Engineer: What surface does this nanobody cover on its target, the GyrI-like small molecule binding domain-containing protein from Eubacteriales?

The target sequence is: MIKNQENAIEEETIVIVLDPGKLENPDLDLRYDLPARIETATAGAVRNGGYDYIDPPPDQPGPLMGLFLRTGEPAAGLWPKVLELLRRERFWGNDLSQSAEIYISPGPRAELADCVRVYPV

The starting nanobody is: ELQLVESGGGLVQAGGSLTVSCAASGFTLSSGISGWSRQAPGKERELVAAINSRGSTYYADTVKGRFTISRDNAKNTLYLQMNSLKPEDTAMYYCAKQEITGGRFTIYWGQGTQVTVSG

Co-folded model of the target and the binder:
Amino acid sequence: MIKNQENAIEEETIVIVLDPGKLENPDLDLRYDLPARIETATAGAVRNGGYDYIDPPPDQPGPLMGLFLRTGEPAAGLWPKVLELLRRERFWGNDLSQSAEIYISPGPRAELADCVRVYPV
Amino acid sequence: ELQLVESGGGLVQAGGSLTVSCAASGFTLSSGISGWSRQAPGKERELVAAINSRGSTYYADTVKGRFTISRDNAKNTLYLQMNSLKPEDTAMYYCAKQEITGGRFTIYWGQGTQVTVSG
């Protein structure tokens, strides 16, 4: 007899990586405002999961800022809505779609090393 | 000497199947994210499928249910099995490996293999 696994619904992760050196108006409050506006734009499907700093590749200025977002729905269906928001709106005058990177985790892991870059490809 | 070499592309009729492969040397595919992207002429590159170190997979909505990514760790080789192919799947297919070491990030790309779906 094969028992059904009792797994909790696992959240997936969307990570937005920002490079302050590529922004016209870098503002550290983006780490709070961007997740909040994403949560509103997705009707709560994508929620704030915190932030962390990321060392860049050796040939780029750093540090970068990683905004970690959580969702109980498939991230593959949600990250395009996040990108649409970045393209449609300005955040302190910045067009974030010009320089932001978006990563998703195929599973619940939040570490960037386990997230695949979906934008830009 | 990091190298990714794709193979297995070709011409196939609509509704057919094809498997493309990516042989890696100089790093271990199972240590992180590897995957497949594609680019058709005049279009932006599109992420098709990815697999992480734990074997969890991602698929673009346009290929979900038709394509299967897999990794053979012993051969250090990545595969993309493509079924129910459509003319819109015609593209250059690229293997990619993400490397993040100590917070440093790089994506390595292969040269690509052409997949052409006729009909």
């Amino acid at each position: 007899m094969i028992k059904n696994q009792e797994n909790a619904i696992e959240e997936e992760t969307i990570v937005i990586v920002l490079d302050p050196g590529k922004l016209e108006n870098p503002d550290l409050d983006l780490r709070y405002d961007l997740p909040a506006r994403i949560e509103t734009a997705t009707a709560g499907a994508v929620r704030n999961g915190g932030y962390d700093y990321i060392d860049p590749p050796p040939d780029q200025p750093g540090p970068l800022m990683g905004l970690f977002l959580r969702t109980g729905e498939p991230a593959a269906g949600l990250w395009p809505k996040v990108l649409e928001l970045l393209r449609r709106e300005r955040f302190w005058g910045n067009d974030l779609s010009q320089s932001a990177e978006i990563y998703i985790s195929p599973g619940p892991r939040a570490e960037l090393a386990d997230c695949v870059r979906v934008y830009p490809v | 000497e990091l190298q990714l070499v794709e193979s297995g592309g070709g011409l196939v009729q609509a509704g057919g199947s094809l498997t493309v492969s990516c042989a890696a040397s100089g790093f271990t595919l199972s240590s992180g994210i590897s995957g497949w992207s594609r680019q058709a002429p005049g279009k932006e590159r599109e992420l098709v499928a990815a697999i992480n170190s734990r074997g969890s997979t991602y698929y673009a909505d346009t290929v979900k249910g038709r394509f299967t990514i897999s990794r053979d760790n012993a051969k250090n080789t990545l595969y993309l099995q493509m079924n129910s192919l459509k003319p819109e799947d015609t593209a250059m297919y690229y293997c990619a490996k993400q490397e993040i070491t100590g917070g440093r990030f790089t994506i390595y790309w292969g040269q690509g293999t052409q997949v052409t779906v006729s009909g």

Analyst: It covers a strand near the target's C-terminus, around Val116 and Arg117, the preceding loop with Asp114, and neighbouring surface including Tyr103 and Pro106. The structures and outcomes here all come from a computed model and are unconfirmed by measurement. Numbering runs sequentially along each chain, with no antibody scheme.

Engineer: What happens with Ala50→Trp and Gly103→Leu together?

Analyst: Ala50 in CDR2 rests against target Val116, while Gly103 in CDR3 grazes target Ile54, Asp55 and Pro56. The pair is predicted to impair binding, and the mutant has no reliable placement on the target. Both swaps add bulk, so crowding is plausible, but neither can be singled out.

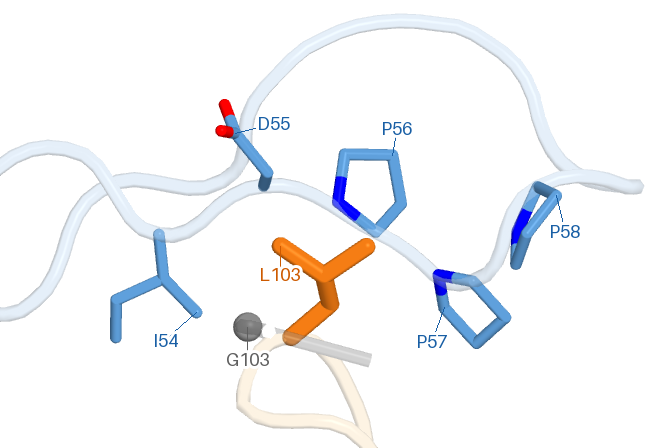
Gly103→Leu is shown with the old residue in gray, the new one in orange and target Ile54 through Pro58 in blue. Only one of the repeated predictions is pictured each time, with dashes for its possible hydrogen bonds; a bond that most other predictions lack is treated as absent in the text.

Engineer: And Tyr59→Trp in CDR2?

Analyst: Tyr59 only brushes target Ala76. Predicted affinity decreases, and the binding position becomes uncertain. So faint a contact does little to explain the loss.

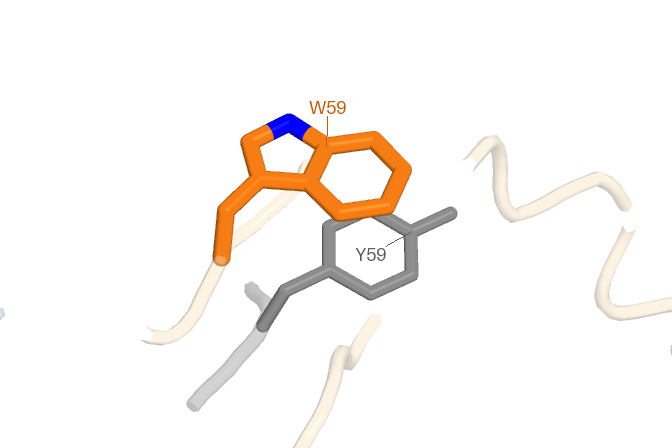
Tyr59→Trp is shown with no target residue near enough to draw.

Engineer: What about Ser53→His?

Analyst: This CDR2 serine hydrogen-bonds to target Asp114. The mutant is predicted to bind more weakly, with no dependable arrangement. A small hydroxyl probably meets the carboxylate at a distance that a larger imidazole ring cannot match.

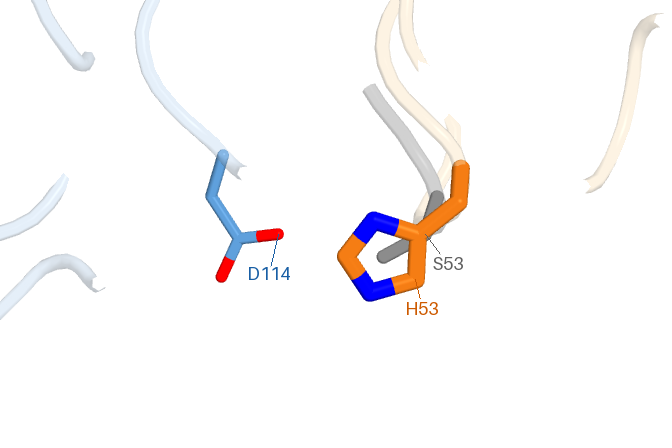
Ser53→His appears beside target Asp114.

Engineer: How does Ile33→Gly fare?

Analyst: Ile33 in CDR1 lies against target Asp114, Cys115 and Val116. The swap is predicted to impair binding, and no clear complex emerges. Glycine removes the nonpolar side chain and frees the backbone, either of which could loosen this patch.

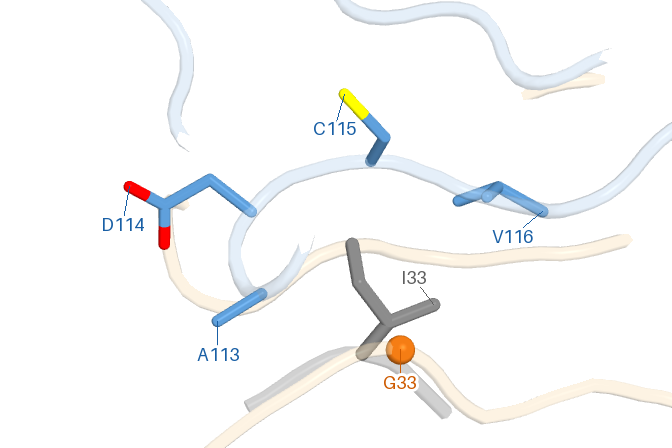
Ile33→Gly is drawn with target Ala113 through Val116.

Engineer: What does Gln98→Ile do?

Analyst: Gln98 in CDR3 hydrogen-bonds to the backbone of target Cys115 and Arg117 and touches Val116. Predicted affinity decreases, leaving the new contacts unresolved. Isoleucine's side chain cannot form hydrogen bonds, so it likely leaves that stretch of backbone without a partner.

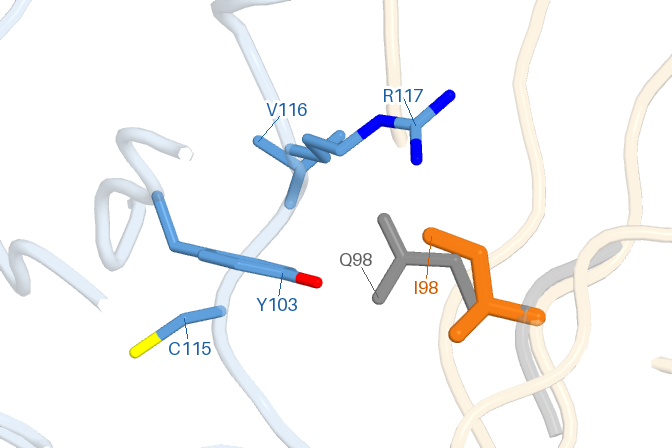
Gln98→Ile is overlaid on the earlier pose with target Tyr103, Cys115, Val116 and Arg117.

Engineer: And Gly102→His, also in CDR3?

Analyst: Gly102 has only a glancing contact with target Asp55. This mutant is predicted to bind more weakly and cannot be placed with confidence. The contacts offer no clear reason.

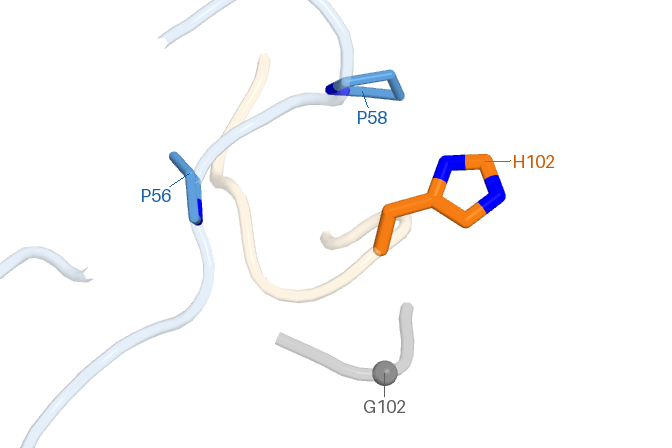
Gly102→His is overlaid on the earlier pose near target Pro56 and Pro58.

Engineer: What about Gly102→Arg?

Analyst: It replaces the same glycine beside target Asp55, and is also predicted to impair binding. No trustworthy placement results, so an acidic residue nearby is apparently not enough to make a positive charge useful.

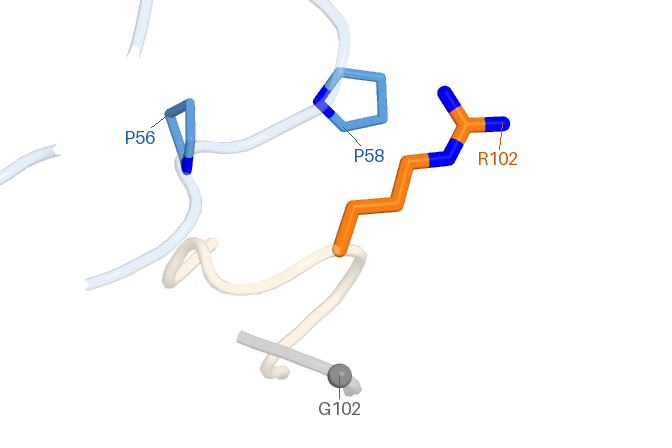
Gly102→Arg is overlaid on the earlier pose near target Pro56 and Pro58.

Engineer: How do Arg54→Ser and Tyr58→Ile work together?

Analyst: In CDR2, Arg54 sits near the like charge of target Arg109, and Tyr58 lies against target Ala76, Ile104 and Pro106. Predicted affinity decreases, and the complex is poorly defined. Losing the broad aromatic ring may outweigh any relief from repulsion, though the pair leaves that open.

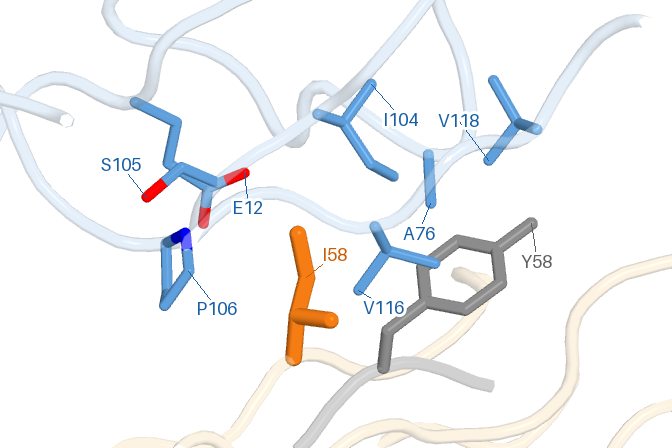
Tyr58→Ile is shown among target residues including Ala76, Ile104, Pro106 and Val118.

Engineer: What happens with Ile33→Val?

Analyst: The baseline is still the starting design, with Ile33 against target Asp114, Cys115 and Val116. The mutant is predicted to bind far more tightly and becomes the baseline. Valine keeps those partners, while binder Leu47 loses contact with target Val116, and binder Tyr58 with target Pro106. Trimming one carbon while keeping a branched, nonpolar shape may let the nanobody seat better, but the contacts alone do not explain so large a gain.

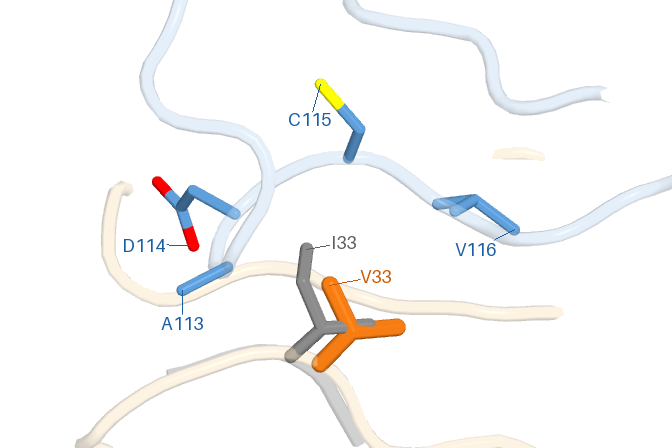
Ile33→Val is drawn with target Ala113 through Val116.

Engineer: On that baseline, what do Asn52→Arg and Gly102→His do?

Analyst: Asn52 in CDR2 rests on target Asp114, and Gly102 now skims target Pro56, Pro57 and Pro58. Predicted affinity decreases sharply, with no reliable binding position. Arginine may be too long for the space beside Asp114, although the histidine, unfavorable alone earlier, could contribute.

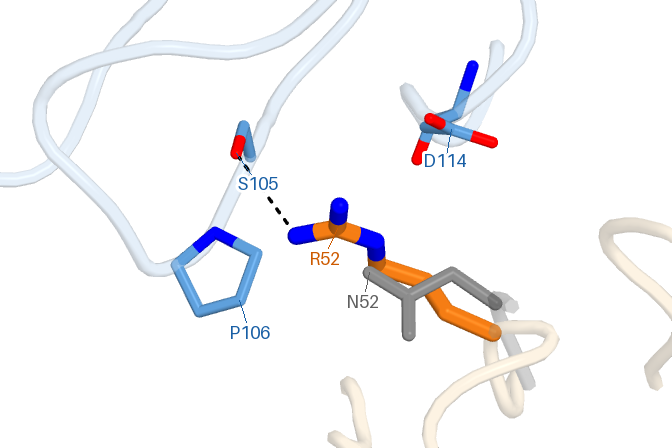
Asn52→Arg appears with target Ser105, Pro106 and Asp114.

Engineer: And Gln98→Asp with Arg104→Gln?

Analyst: Gln98 still bonds to the backbone of target Cys115 and Arg117 and touches Val116, while Arg104 in CDR3 leans on target Pro57. The pair is predicted to impair binding severely, and the placement is uncertain. Aspartate is shorter than glutamine and lacks its hydrogen-bond donor, a plausible cause that cannot be separated from the other swap.

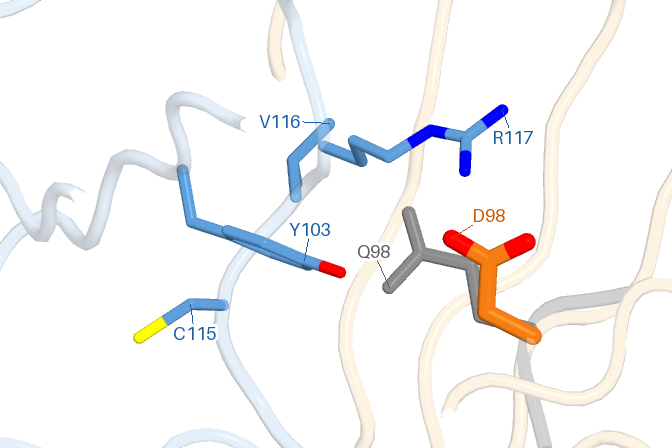
Gln98→Asp is overlaid on the earlier pose with target Tyr103, Cys115, Val116 and Arg117.

Engineer: How does Ser56→Ala fare?

Analyst: Ser56 in CDR2 touches target Pro106. Predicted affinity is essentially unchanged, so the baseline keeps serine. Alanine makes the same contact, suggesting that the hydroxyl adds little against the proline ring.

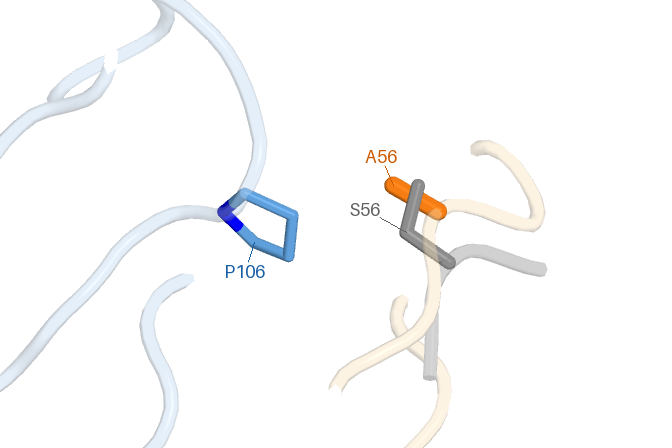
Ser56→Ala appears beside target Pro106.

Engineer: What about Val33→Ser with Tyr58→His?

Analyst: Val33 meets target Asp114, Cys115 and Val116, and Tyr58 covers target Ala76, Ile104 and Val118. The mutant is predicted to bind far more weakly, without a convincing complex. Both swaps put smaller, more polar groups against largely nonpolar partners, so either may be responsible.

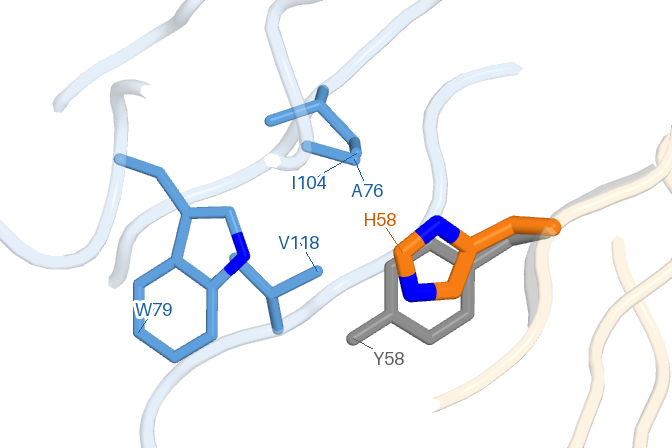
Tyr58→His is overlaid on the earlier pose with target Ala76, Trp79, Ile104 and Val118.

Engineer: And Gly102→Ile?

Analyst: Gly102 lightly touches target Pro56 through Pro58. Predicted binding stays about level, and the baseline keeps glycine. Isoleucine finds no lasting partner, though binder Ile100 gains contact with target Leu112. Glycine therefore seems dispensable on this baseline, and bulk alone is a doubtful explanation for the histidine and arginine results.

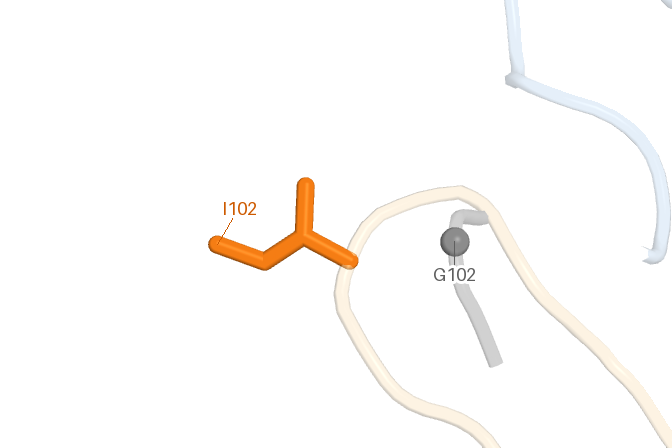
Gly102→Ile is shown with the old binder overlaid on the new pose and no target residue near enough to draw.

Engineer: What do Arg54→Gly and Phe105→Arg do together?

Analyst: Arg54 now just grazes target Ala110 and Asp114, while Phe105 in CDR3 lies against target Tyr103 and Ala113. The pair is predicted to improve binding, and both swaps join the baseline. Arg105 presses against target Glu101 and forms a salt bridge with it, while Gly54 only brushes Asp114. Binder Gln98 adds packing against target Arg117, and binder Ile100 against target Leu112. The new charge pair is an appealing explanation, but removing Arg54 may also help.

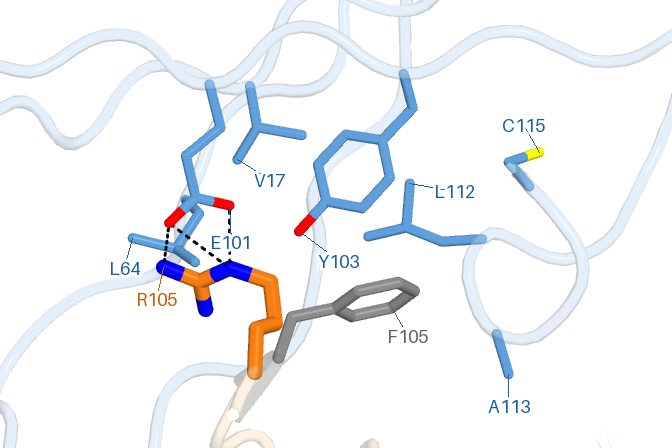
Phe105→Arg is shown among target residues including Glu101, Tyr103, Leu112 and Ala113.

Engineer: What about Val33→Ser alone?

Analyst: In this baseline Val33 contacts target Asp114 and Val116. Predicted affinity decreases steeply, and the nanobody has no well-defined position. Together with the glycine and isoleucine results, this suggests a site that needs nonpolar bulk of about valine's size.

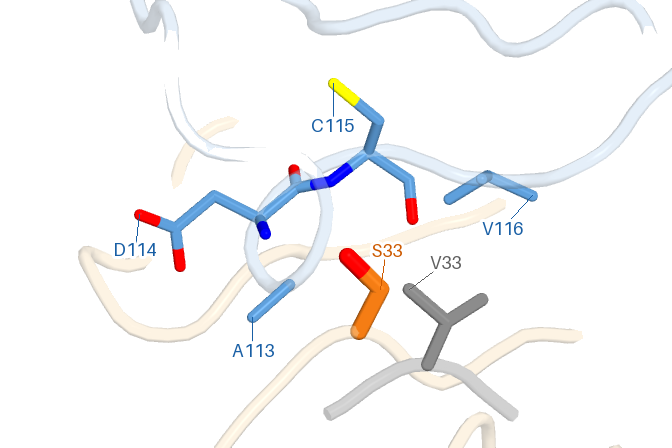
Val33→Ser is drawn with target Ala113 through Val116.

Engineer: And Ala50→Asp with Arg104→Met?

Analyst: Ala50 sits on target Val116, and Arg104 on target Pro57. The mutant is predicted to bind far more weakly, and it docks differently. Asp50 forms a salt bridge with target Arg31 and hydrogen-bonds and packs with target Tyr51 and Tyr53, while Met104 meets target Arg70 and Pro108. The cost of burying a charge against Val116 may drive the move, though the methionine could matter too. Attractive new contacts need not mean a better design.

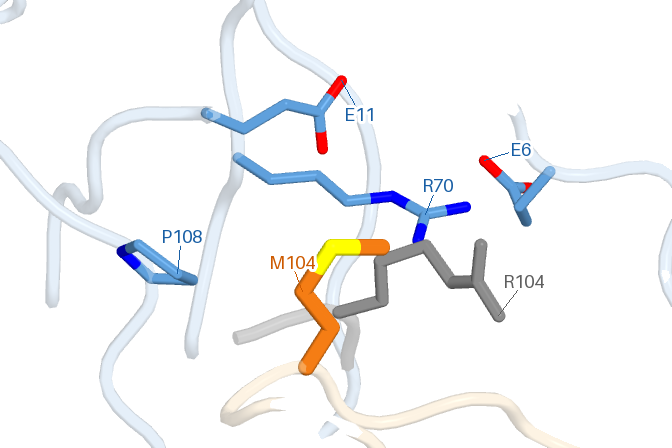
Arg104→Met is shown with the old binder overlaid on the new pose, near target Glu6, Glu11, Arg70 and Pro108.

Engineer: How does Asn52→Gly fare?

Analyst: Asn52 lies against target Asp114 and hydrogen-bonds to its backbone. The swap is predicted to impair binding. Glycine makes no consistent contact, binder Ser53 loses its hydrogen bonds to Asp114, and binder Gln98 loses contact with target Val116. The asparagine probably both grips the target and positions its neighbour.

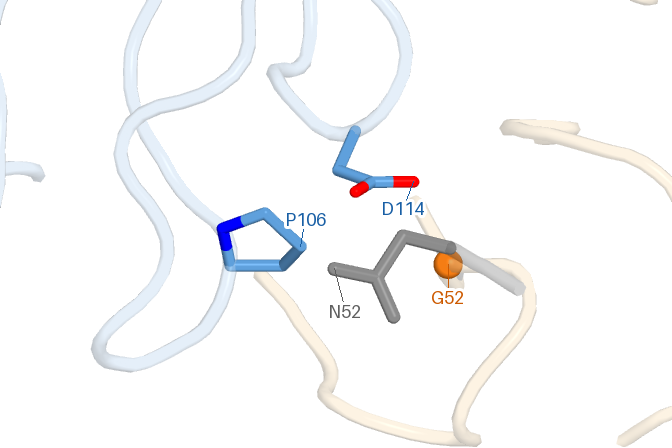
Asn52→Gly appears with target Pro106 and Asp114.

Engineer: What happens with Ser53→Val and Arg105→Lys?

Analyst: Ser53 hydrogen-bonds to target Asp114, and Arg105 pairs with target Glu101. Predicted affinity decreases greatly, with no dependable complex. Valine lacks serine's hydroxyl, and lysine keeps the charge but lacks arginine's reach and flat hydrogen-bonding group. Either change could account for the loss.

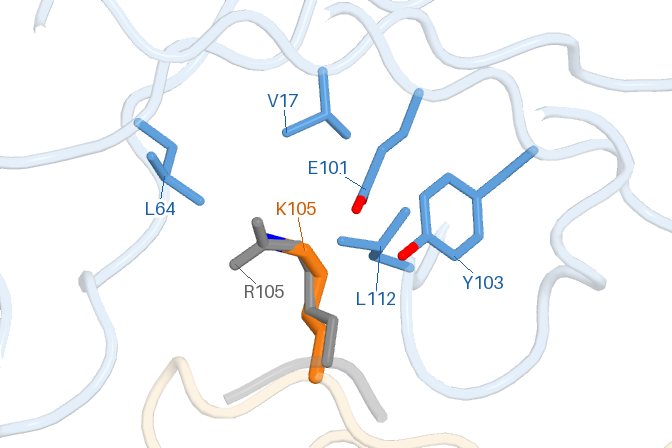
Arg105→Lys is shown with target Val17, Leu64, Glu101, Tyr103 and Leu112.

Engineer: Which design comes out best overall?

Analyst: The one carrying Ile33→Val, Arg54→Gly and Phe105→Arg. It is predicted to bind far more tightly than the start, with moderate confidence in its modelled interface.

Its sequence is: ELQLVESGGGLVQAGGSLTVSCAASGFTLSSGVSGWSRQAPGKERELVAAINSGGSTYYADTVKGRFTISRDNAKNTLYLQMNSLKPEDTAMYYCAKQEITGGRRTIYWGQGTQVTVSG

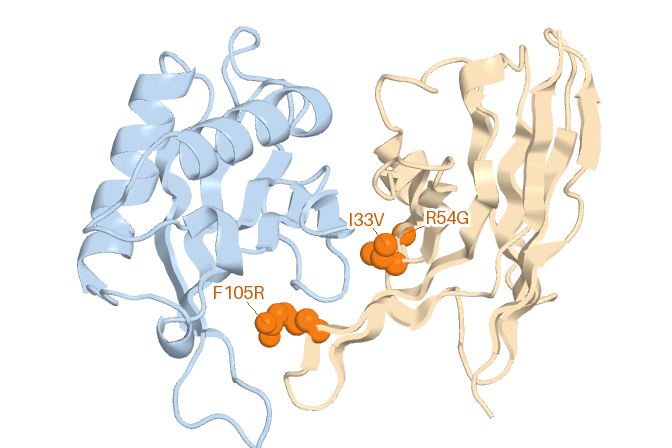
The whole final complex shows the target in pale blue and the binder in pale orange, with side chains that differ from the start as orange spheres.

Engineer: So what does this target want from a binder?

Analyst: The predictions favor a close fit along target Asp114 through Arg117. On the binder, that means compact, nonpolar Val33 and Ala50 against target Val116, Asn52 and Ser53 hydrogen-bonding to target Asp114, and the Gln98 amide meeting the target backbone. Around that core they favor aromatic Tyr58 over the nonpolar patch and Arg105 opposite target Glu101, though the evidence for these, as for Ala50, comes from paired swaps.

Binder positions 56 and 102 tolerate alanine and isoleucine respectively, without gain. The predictions argue against glycine or serine at 33, removing the hydrogen-bonding side chains at 52 or 98, histidine at 53, tryptophan at 59, and histidine or arginine at 102. More tentatively, they disfavor bulk or charge at 50.